Recognition of a BrnT family toxin by a nanobody

A surface that mixes oily and charged groups makes competing demands on its partner. Aromatic and aliphatic side chains gain from being buried, whereas carboxylates and backbone amides give up their water at a cost that new polar contacts must repay. The site considered here, on a bacterial BrnT family toxin, posed this problem across helices, strands and loops. Binding was never measured, and all structures and outcomes described are computed predictions.

Target sequence: MKEIIFEWDENKNQLNKVKHRIDFEEAKTVFYDDDAILFDDPDHSLEEERFLILGITEHDKLCIVSHCYRGEDNIIRIISARKATKNETKTYIRFAGGGRL

Starting nanobody: QVQLVETGGGLVQAGGSLRLSCAASGRTSDLSRIAWFRQAPGTEREFVALILSNGSTLYADSVKGRFVISRDNDKNMAYLQMNSLKSEDTAIYYCGARSVAYYDGDGDLVADTYWGQGTQVTVSS

A model of the two together, with the target as the first chain:
Amino acid sequence: MKEIIFEWDENKNQLNKVKHRIDFEEAKTVFYDDDAILFDDPDHSLEEERFLILGITEHDKLCIVSHCYRGEDNIIRIISARKATKNETKTYIRFAGGGRL
Amino acid sequence: QVQLVETGGGLVQAGGSLRLSCAASGRTSDLSRIAWFRQAPGTEREFVALILSNGSTLYADSVKGRFVISRDNDKNMAYLQMNSLKSEDTAIYYCGARSVAYYDGDGDLVADTYWGQGTQVTVSS
Repeated sequence: MKEIIFEWDENKNQLNKVKHRIDFEEAKTVFYDDDAILFDDPDHSLEEERFLILGITEHDKLCIVSHCYRGEDNIIRIISARKATKNETKTYIRFAGGGRL
Repeated sequence: QVQLVETGGGLVQAGGSLRLSCAASGRTSDLSRIAWFRQAPGTEREFVALILSNGSTLYADSVKGRFVISRDNDKNMAYLQMNSLKSEDTAIYYCGARSVAYYDGDGDLVADTYWGQGTQVTVSS
């Protein structure tokens, strides 16, 4: 299996740190949350499909991370990261009764 | 496949502390998340805290700084240390757990969820 590689634009990383108090080194840790939720980014780029992942970072922040895949899907490019909204938080903490997702 | 049992509830004065325990038995190696919810009479079940298998935690704003969730994977236990208790913390506390997602026999990605029966916490003023 190919190694997963993270990449990003360092200028965007610095802007994201100022605006959201989250840098992309922290944001990448969301991808190791086994309970993270992946869904389509509604603001799709014409050139690349973008996705949102909702999960908890290594510093216990629930975050939404916008990203796309490159290479043979082994390269994850982080585009932006922010704290989850109240509605996104409800989605993440929901437990389904009856054993199905 | 997994059974959860809460213990440690009881009556405590405001400002006091209690420690809840959640014991998991059965096929517990696949659990990814253990959480505490609570429900007071006449209200909806409310999220309290969760802990992932990697140790990451999330707390409801109403308990942050007062409650600490932890887990001991070797003993299949999760704990909720409740400090500085207030009357509004009075509720039945439920332990819940969720498996790591897996593919079922039809090829669908699913996860199993489990709940305990609850333990009463009553905070008197």

Residues are numbered sequentially along each chain, without an antibody numbering scheme. In the starting model, binder residues R33, A35, F37, R98, T113 and W115 surrounded target F95, and binder S32 and R33 made polar contacts with target D35. Binder F47, L50, L52 and L58 rested against target I93, Y92, I56 and L62, respectively. Each variant was made from, and compared with, the best design up to that point, called the template.

Relative to the template, the G96->K variant was predicted to bind far worse. Binder G96, at the base of CDR3, had only grazed target F95, and with lysine there the complex could not be modelled reliably. Glycine fits where other residues cannot, so a long, charged side chain may have crowded the residues around the target ring.

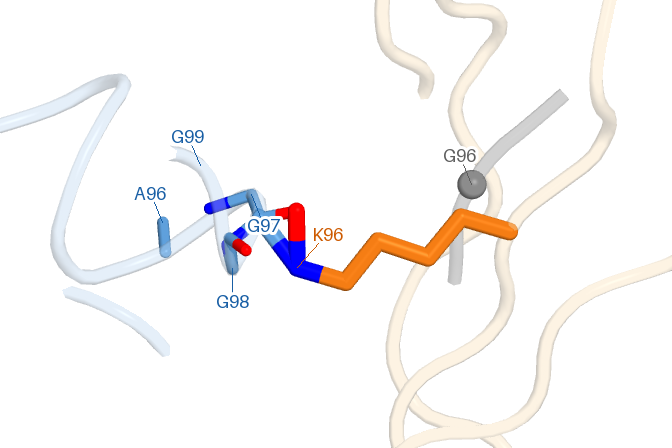
The G96->K site, with the old residue in gray, the new side chain in orange and target A96, G97, G98 and G99 in blue. Only one of the repeated predictions is pictured each time, with dashes for its possible hydrogen bonds; only those that persist from model to model count as bonds in the text.

With A111->V, interaction with the target was predicted to be disfavoured. This CDR3 alanine had lain against target L101, but the valine variant gave no dependable binding geometry. Although valine offers more nonpolar surface, it branches next to the backbone and perhaps needed more room than this contact allowed.

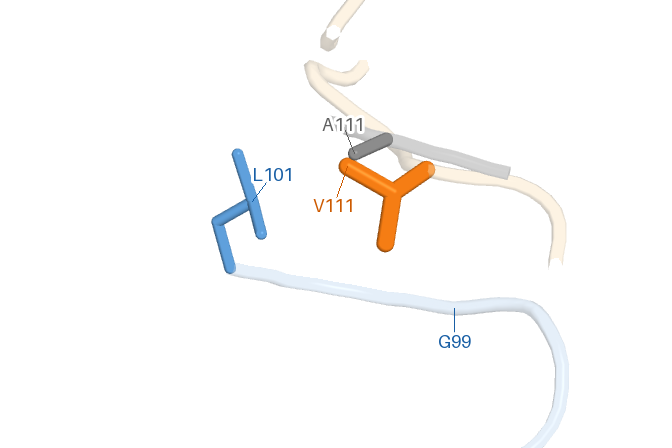
The A111->V site with target G99 and L101.

When L50->V was present, the binder's modelled hold on the target loosened greatly. The CDR2 leucine had reached the ring of target Y92, and the variant could not be placed with confidence. Valine is just one carbon smaller and still hydrophobic, which suggested that reach and shape mattered here.

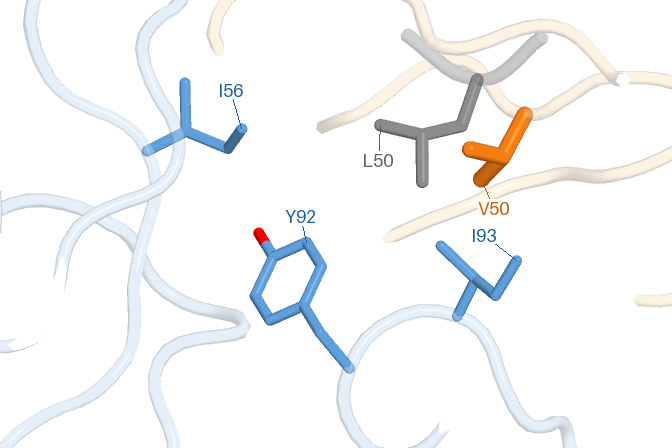
The L50->V site with target I56, Y92 and I93.

The binder bearing L52->R and S56->W fell far short of the template in predicted binding. In CDR2, L52 had made a nonpolar contact with target I56, while S56 had only skimmed target I56, T57 and D60. No reliable arrangement emerged for the variant. A charge at a hydrophobic contact or the bulk of an indole could have been responsible, and the pairing left this unresolved.

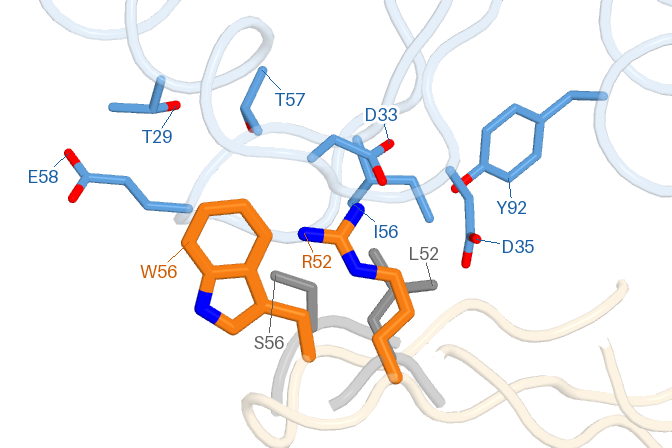
The L52->R and S56->W sites with target T29, D33, D35, I56, T57, E58 and Y92.

Set against the template, the L52->F variant was far inferior in computed binding. The fit of leucine against target I56 gave way to an uncertain complex. Since phenylalanine kept the position nonpolar, its larger, flatter shape was the likelier difficulty.

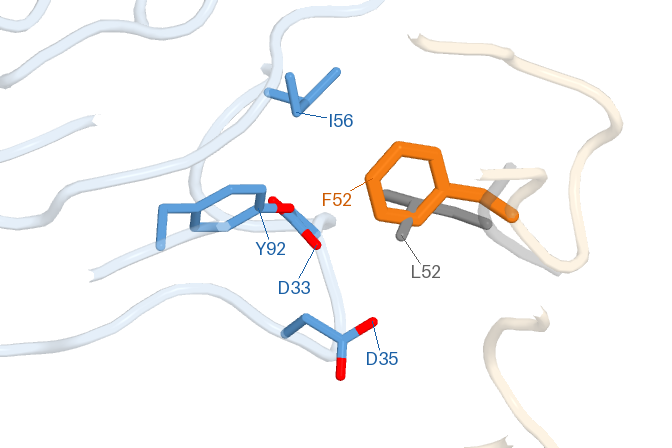
The L52->F site with target D33, D35, I56 and Y92.

The predicted effect of T113->S on binding was favourable, and this variant became the template. Like threonine, the CDR3 serine touched target F95 and hydrogen-bonded to the backbone of target A96. Elsewhere, binder R98 gained a hydrogen bond to the backbone of target R94. Removing a methyl group while keeping the hydroxyl may have let CDR3 settle more comfortably against this target loop.

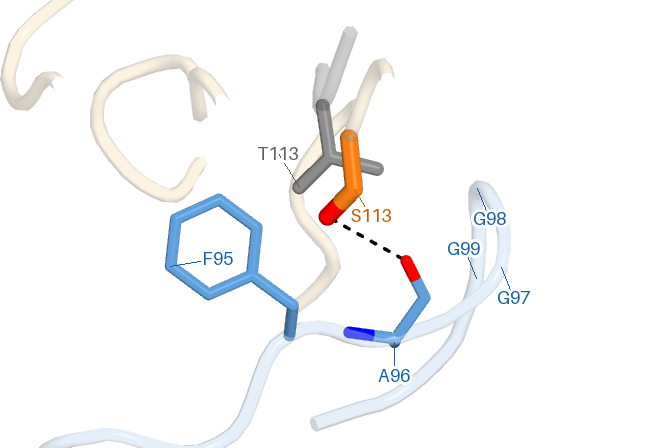
The T113->S site with the target loop from F95 to G99.

Compared with the new template, L52->Y was predicted to bind far worse. Where leucine had met target I56, tyrosine yielded no trustworthy model of the complex. Together with the phenylalanine result, this suggested that the space suited a branched aliphatic group better than an aromatic ring.

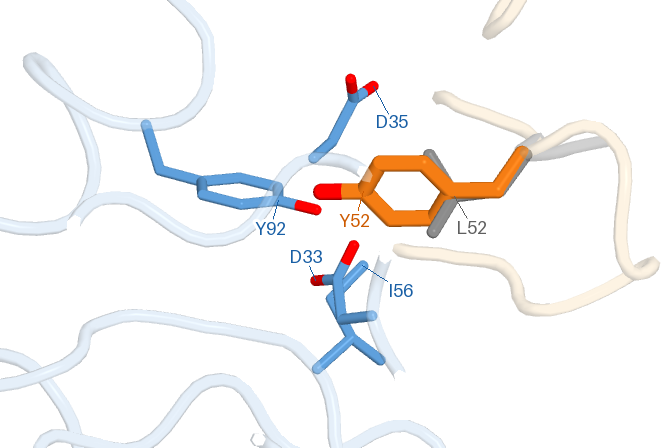
The L52->Y variant laid onto the template's pose, with target D33, D35, I56 and Y92.

With R33->I, the modelled interaction was strongly disfavoured. This CDR1 arginine had formed a salt bridge with target D35, donated a hydrogen bond to the backbone of target Y92, and lain against target Y92 and F95. The variant's placement was uncertain. Isoleucine could imitate the hydrocarbon stem of arginine, but offered nothing in place of its charged tip.

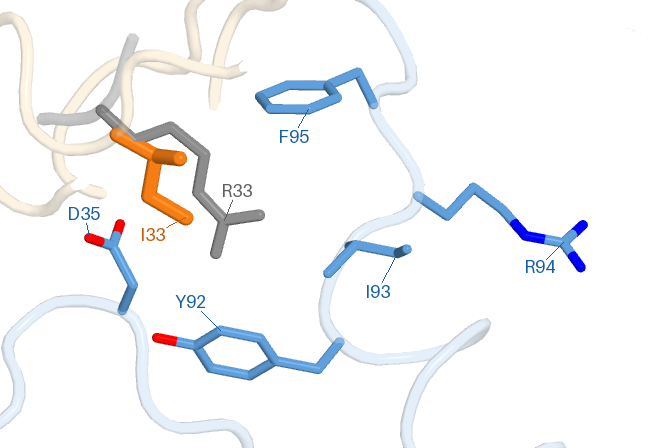
The R33->I site with target D35, Y92, I93, R94 and F95.

Once Y102->T was present, the predicted hold on the target tightened, and the mutation was carried forward alongside T113->S. Neither tyrosine nor threonine at this CDR3 position made a persistent contact with the target, so the contacts did not explain the gain. An indirect effect on the shape of the loop was possible.

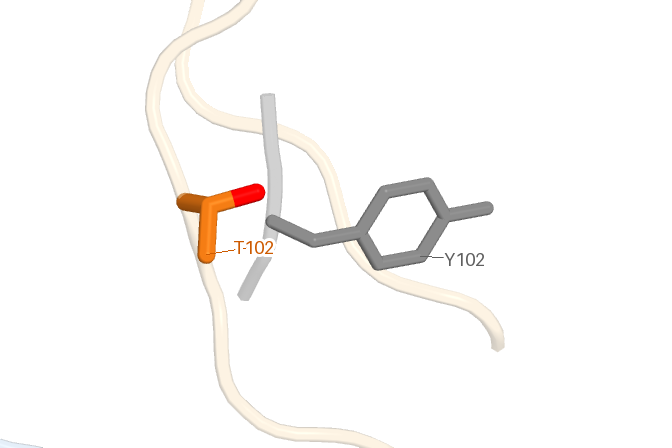
The Y102->T site, with the earlier binder laid onto the variant's pose and no target residue near enough to draw.

The binder bearing A101->V underperformed the template by a wide margin in the prediction. The CDR3 alanine had only brushed target D35 and L101. Valine packed against target L101, and binder L109 gained a contact with target F39, but binder R98 lost its own contact with target L101. The larger side chain may have displaced a better arrangement, showing that added contacts need not bring a net gain.

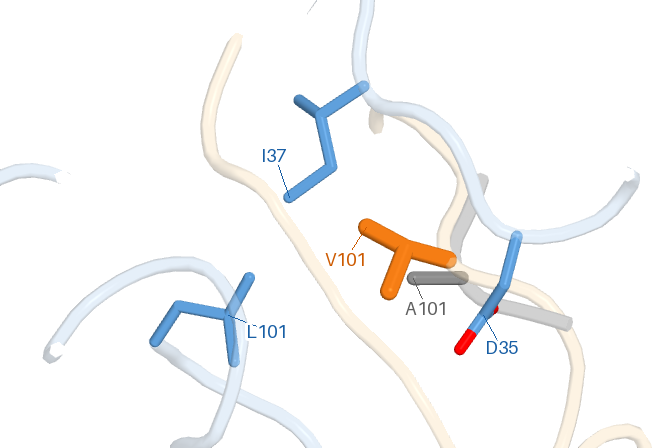
The A101->V site with target D35, I37 and L101.

R33->I was examined again, now against the template containing T102, and its computed binding was inferior. This time the model showed isoleucine touching target D35 and F95, without the salt bridge to D35 or either of arginine's contacts with target Y92. Binder R98 also lost its salt bridge to D35. The target carboxylate thus lay beside a hydrocarbon and lacked both cationic partners, a plausible source of the penalty.

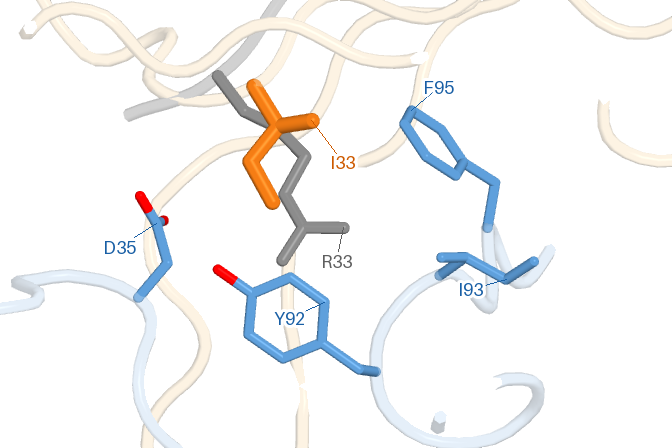
The R33->I site in the T102 background, with target D35, Y92, I93 and F95.

The effect of S99->K on predicted binding was detrimental. Serine and lysine at this CDR3 position both made only glancing contact with target D35, and the added positive charge formed no salt bridge. Proximity to an acid was evidently not enough, although the contacts did not reveal why the variant fared worse.

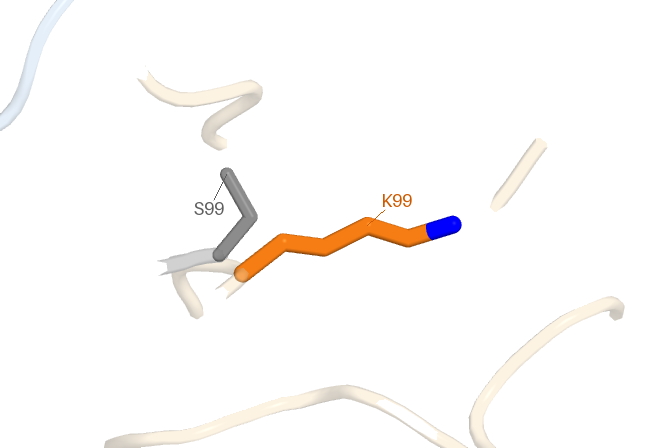
The S99->K site, with no target residue near enough to draw.

Relative to the template, Y103->M was expected to bind worse. The CDR3 tyrosine had hydrogen-bonded to the backbone of target L38, whereas methionine, whose side chain has no donor, made no lasting contact. Binder R98 also lost its packing against target L101, binder L109 its main-chain hydrogen bond with that residue, and binder V110 its contact with target G99. The tyrosine therefore seemed to steady a whole stretch of CDR3 against the target's C-terminal tail.

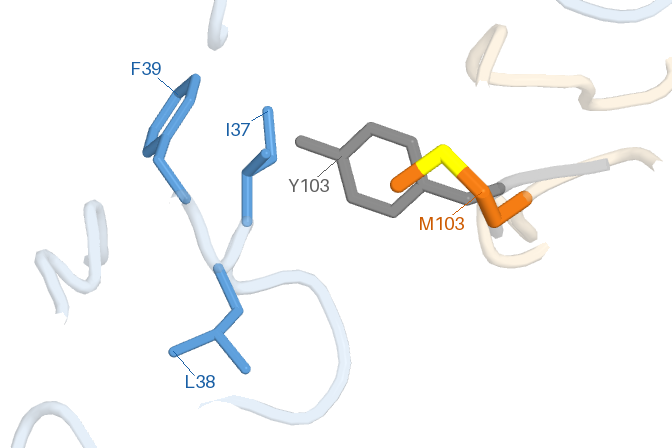
The Y103->M site with target I37, L38 and F39.

With R98->P and D108->N together, the computed interaction was strongly disfavoured. Binder R98 had paired with target D35, hydrogen-bonded to the backbone of target R94, and lain against target F95 and L101. Binder D108 had formed a salt bridge with target R100. The variant had no well-defined bound position. Both mutations removed a paired charge, and proline also restricts the backbone, so the loss could not be assigned to either alone.

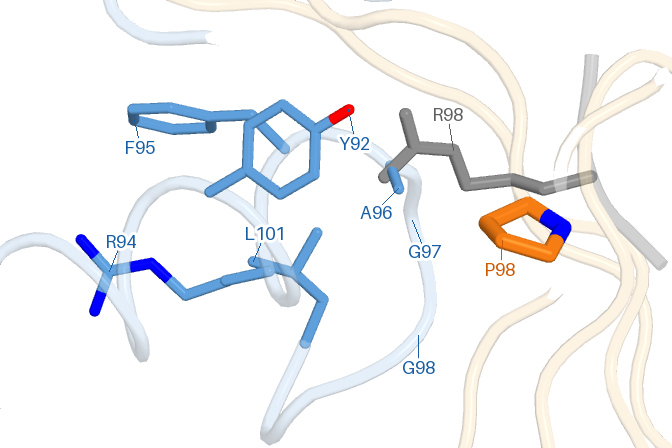
The R98->P site with target Y92, R94, F95, A96 and L101 among the residues drawn.

When S53->Q and S56->R were both present, the modelled hold on the target tightened, and both CDR2 mutations entered the template. Position 53 made no consistent target contact before or after. At position 56, where serine had scarcely reached the target, arginine extended along target T29, I56, T57 and E58 and hydrogen-bonded to the backbones of T29 and I56. A long side chain ending in several donors suits exposed carbonyls, but neither mutation was tested alone, so their shares of the gain remained unknown.

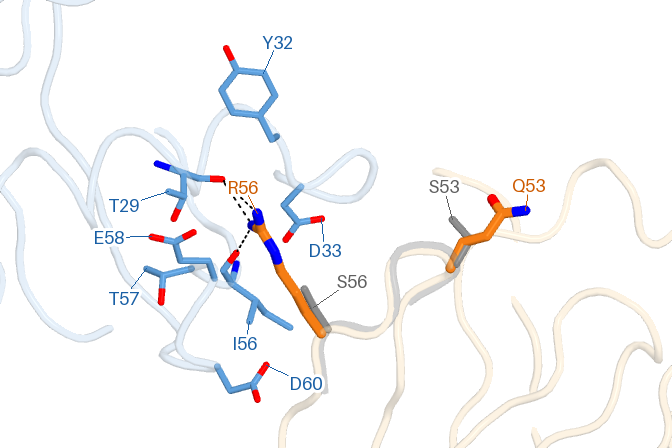
The S56->R and S53->Q sites with target T29, Y32, D33, I56, T57, E58 and D60.

The binder bearing R56->F performed far below this template in predicted binding. Arginine had supplied both packing and hydrogen bonds to the backbones of target T29 and I56, while phenylalanine gave no convincing complex. Since the small serine had been tolerated here, the rigid, nonpolar ring was probably a poor fit in addition to lacking donors. The earlier variant containing tryptophan at this position was consistent with that reading, though it carried a second mutation.

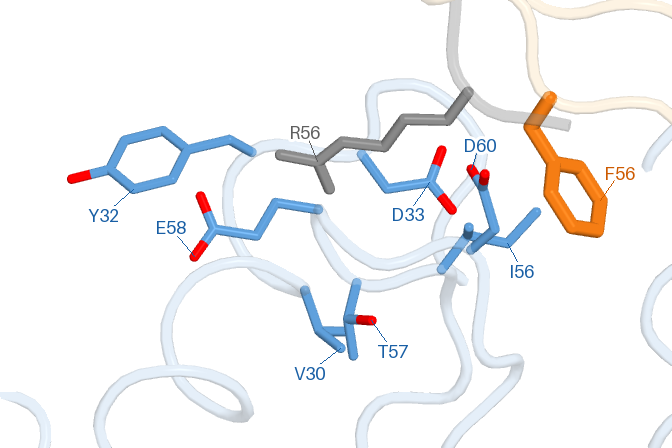
The R56->F site with target V30, Y32, D33, I56, T57, E58 and D60.

The best design overall combined S53->Q, S56->R, Y102->T and T113->S. It was predicted to bind far better than the starting nanobody, and its interface was modelled with confidence.

Final sequence: QVQLVETGGGLVQAGGSLRLSCAASGRTSDLSRIAWFRQAPGTEREFVALILQNGRTLYADSVKGRFVISRDNDKNMAYLQMNSLKSEDTAIYYCGARSVATYDGDGDLVADSYWGQGTQVTVSS

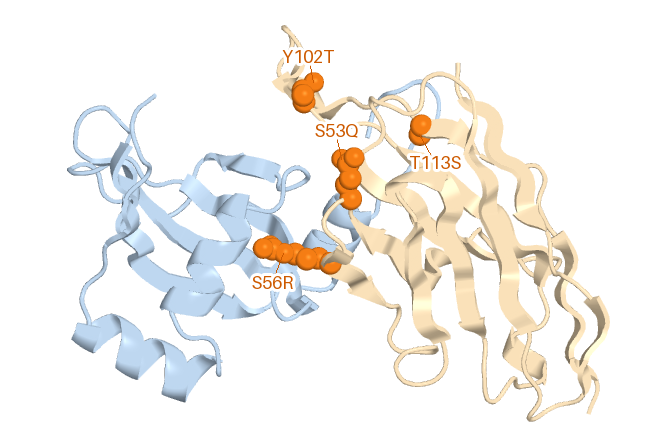
The whole final complex, with the target in pale blue, the binder in pale orange and the side chains that differ from the start as orange spheres.

For this target, the predictions favoured a closely fitted nonpolar core bordered by specific polar partners. Target F95 was enclosed by binder A35, F37 and W115 together with R33 and R98, arginines that also paired with target D35 and bonded to the target backbone. Leucine was preferred at binder positions 50 and 52, against target Y92 and I56. Small residues were preferred in CDR3: glycine at 96, alanine at 101 and 111, and serine at 99 and 113.

Around that core, the models favoured side chains able to hydrogen-bond to the target backbone, notably binder R56 and Y103. The target's tail was held by a salt bridge from binder D108 and main-chain hydrogen bonds from binder L109 and A111. The predictions argued against aromatic rings at binder positions 52 and 56, a shorter side chain at 50, added bulk at the small CDR3 positions, and any exchange that deprived target D35 of its arginine partners.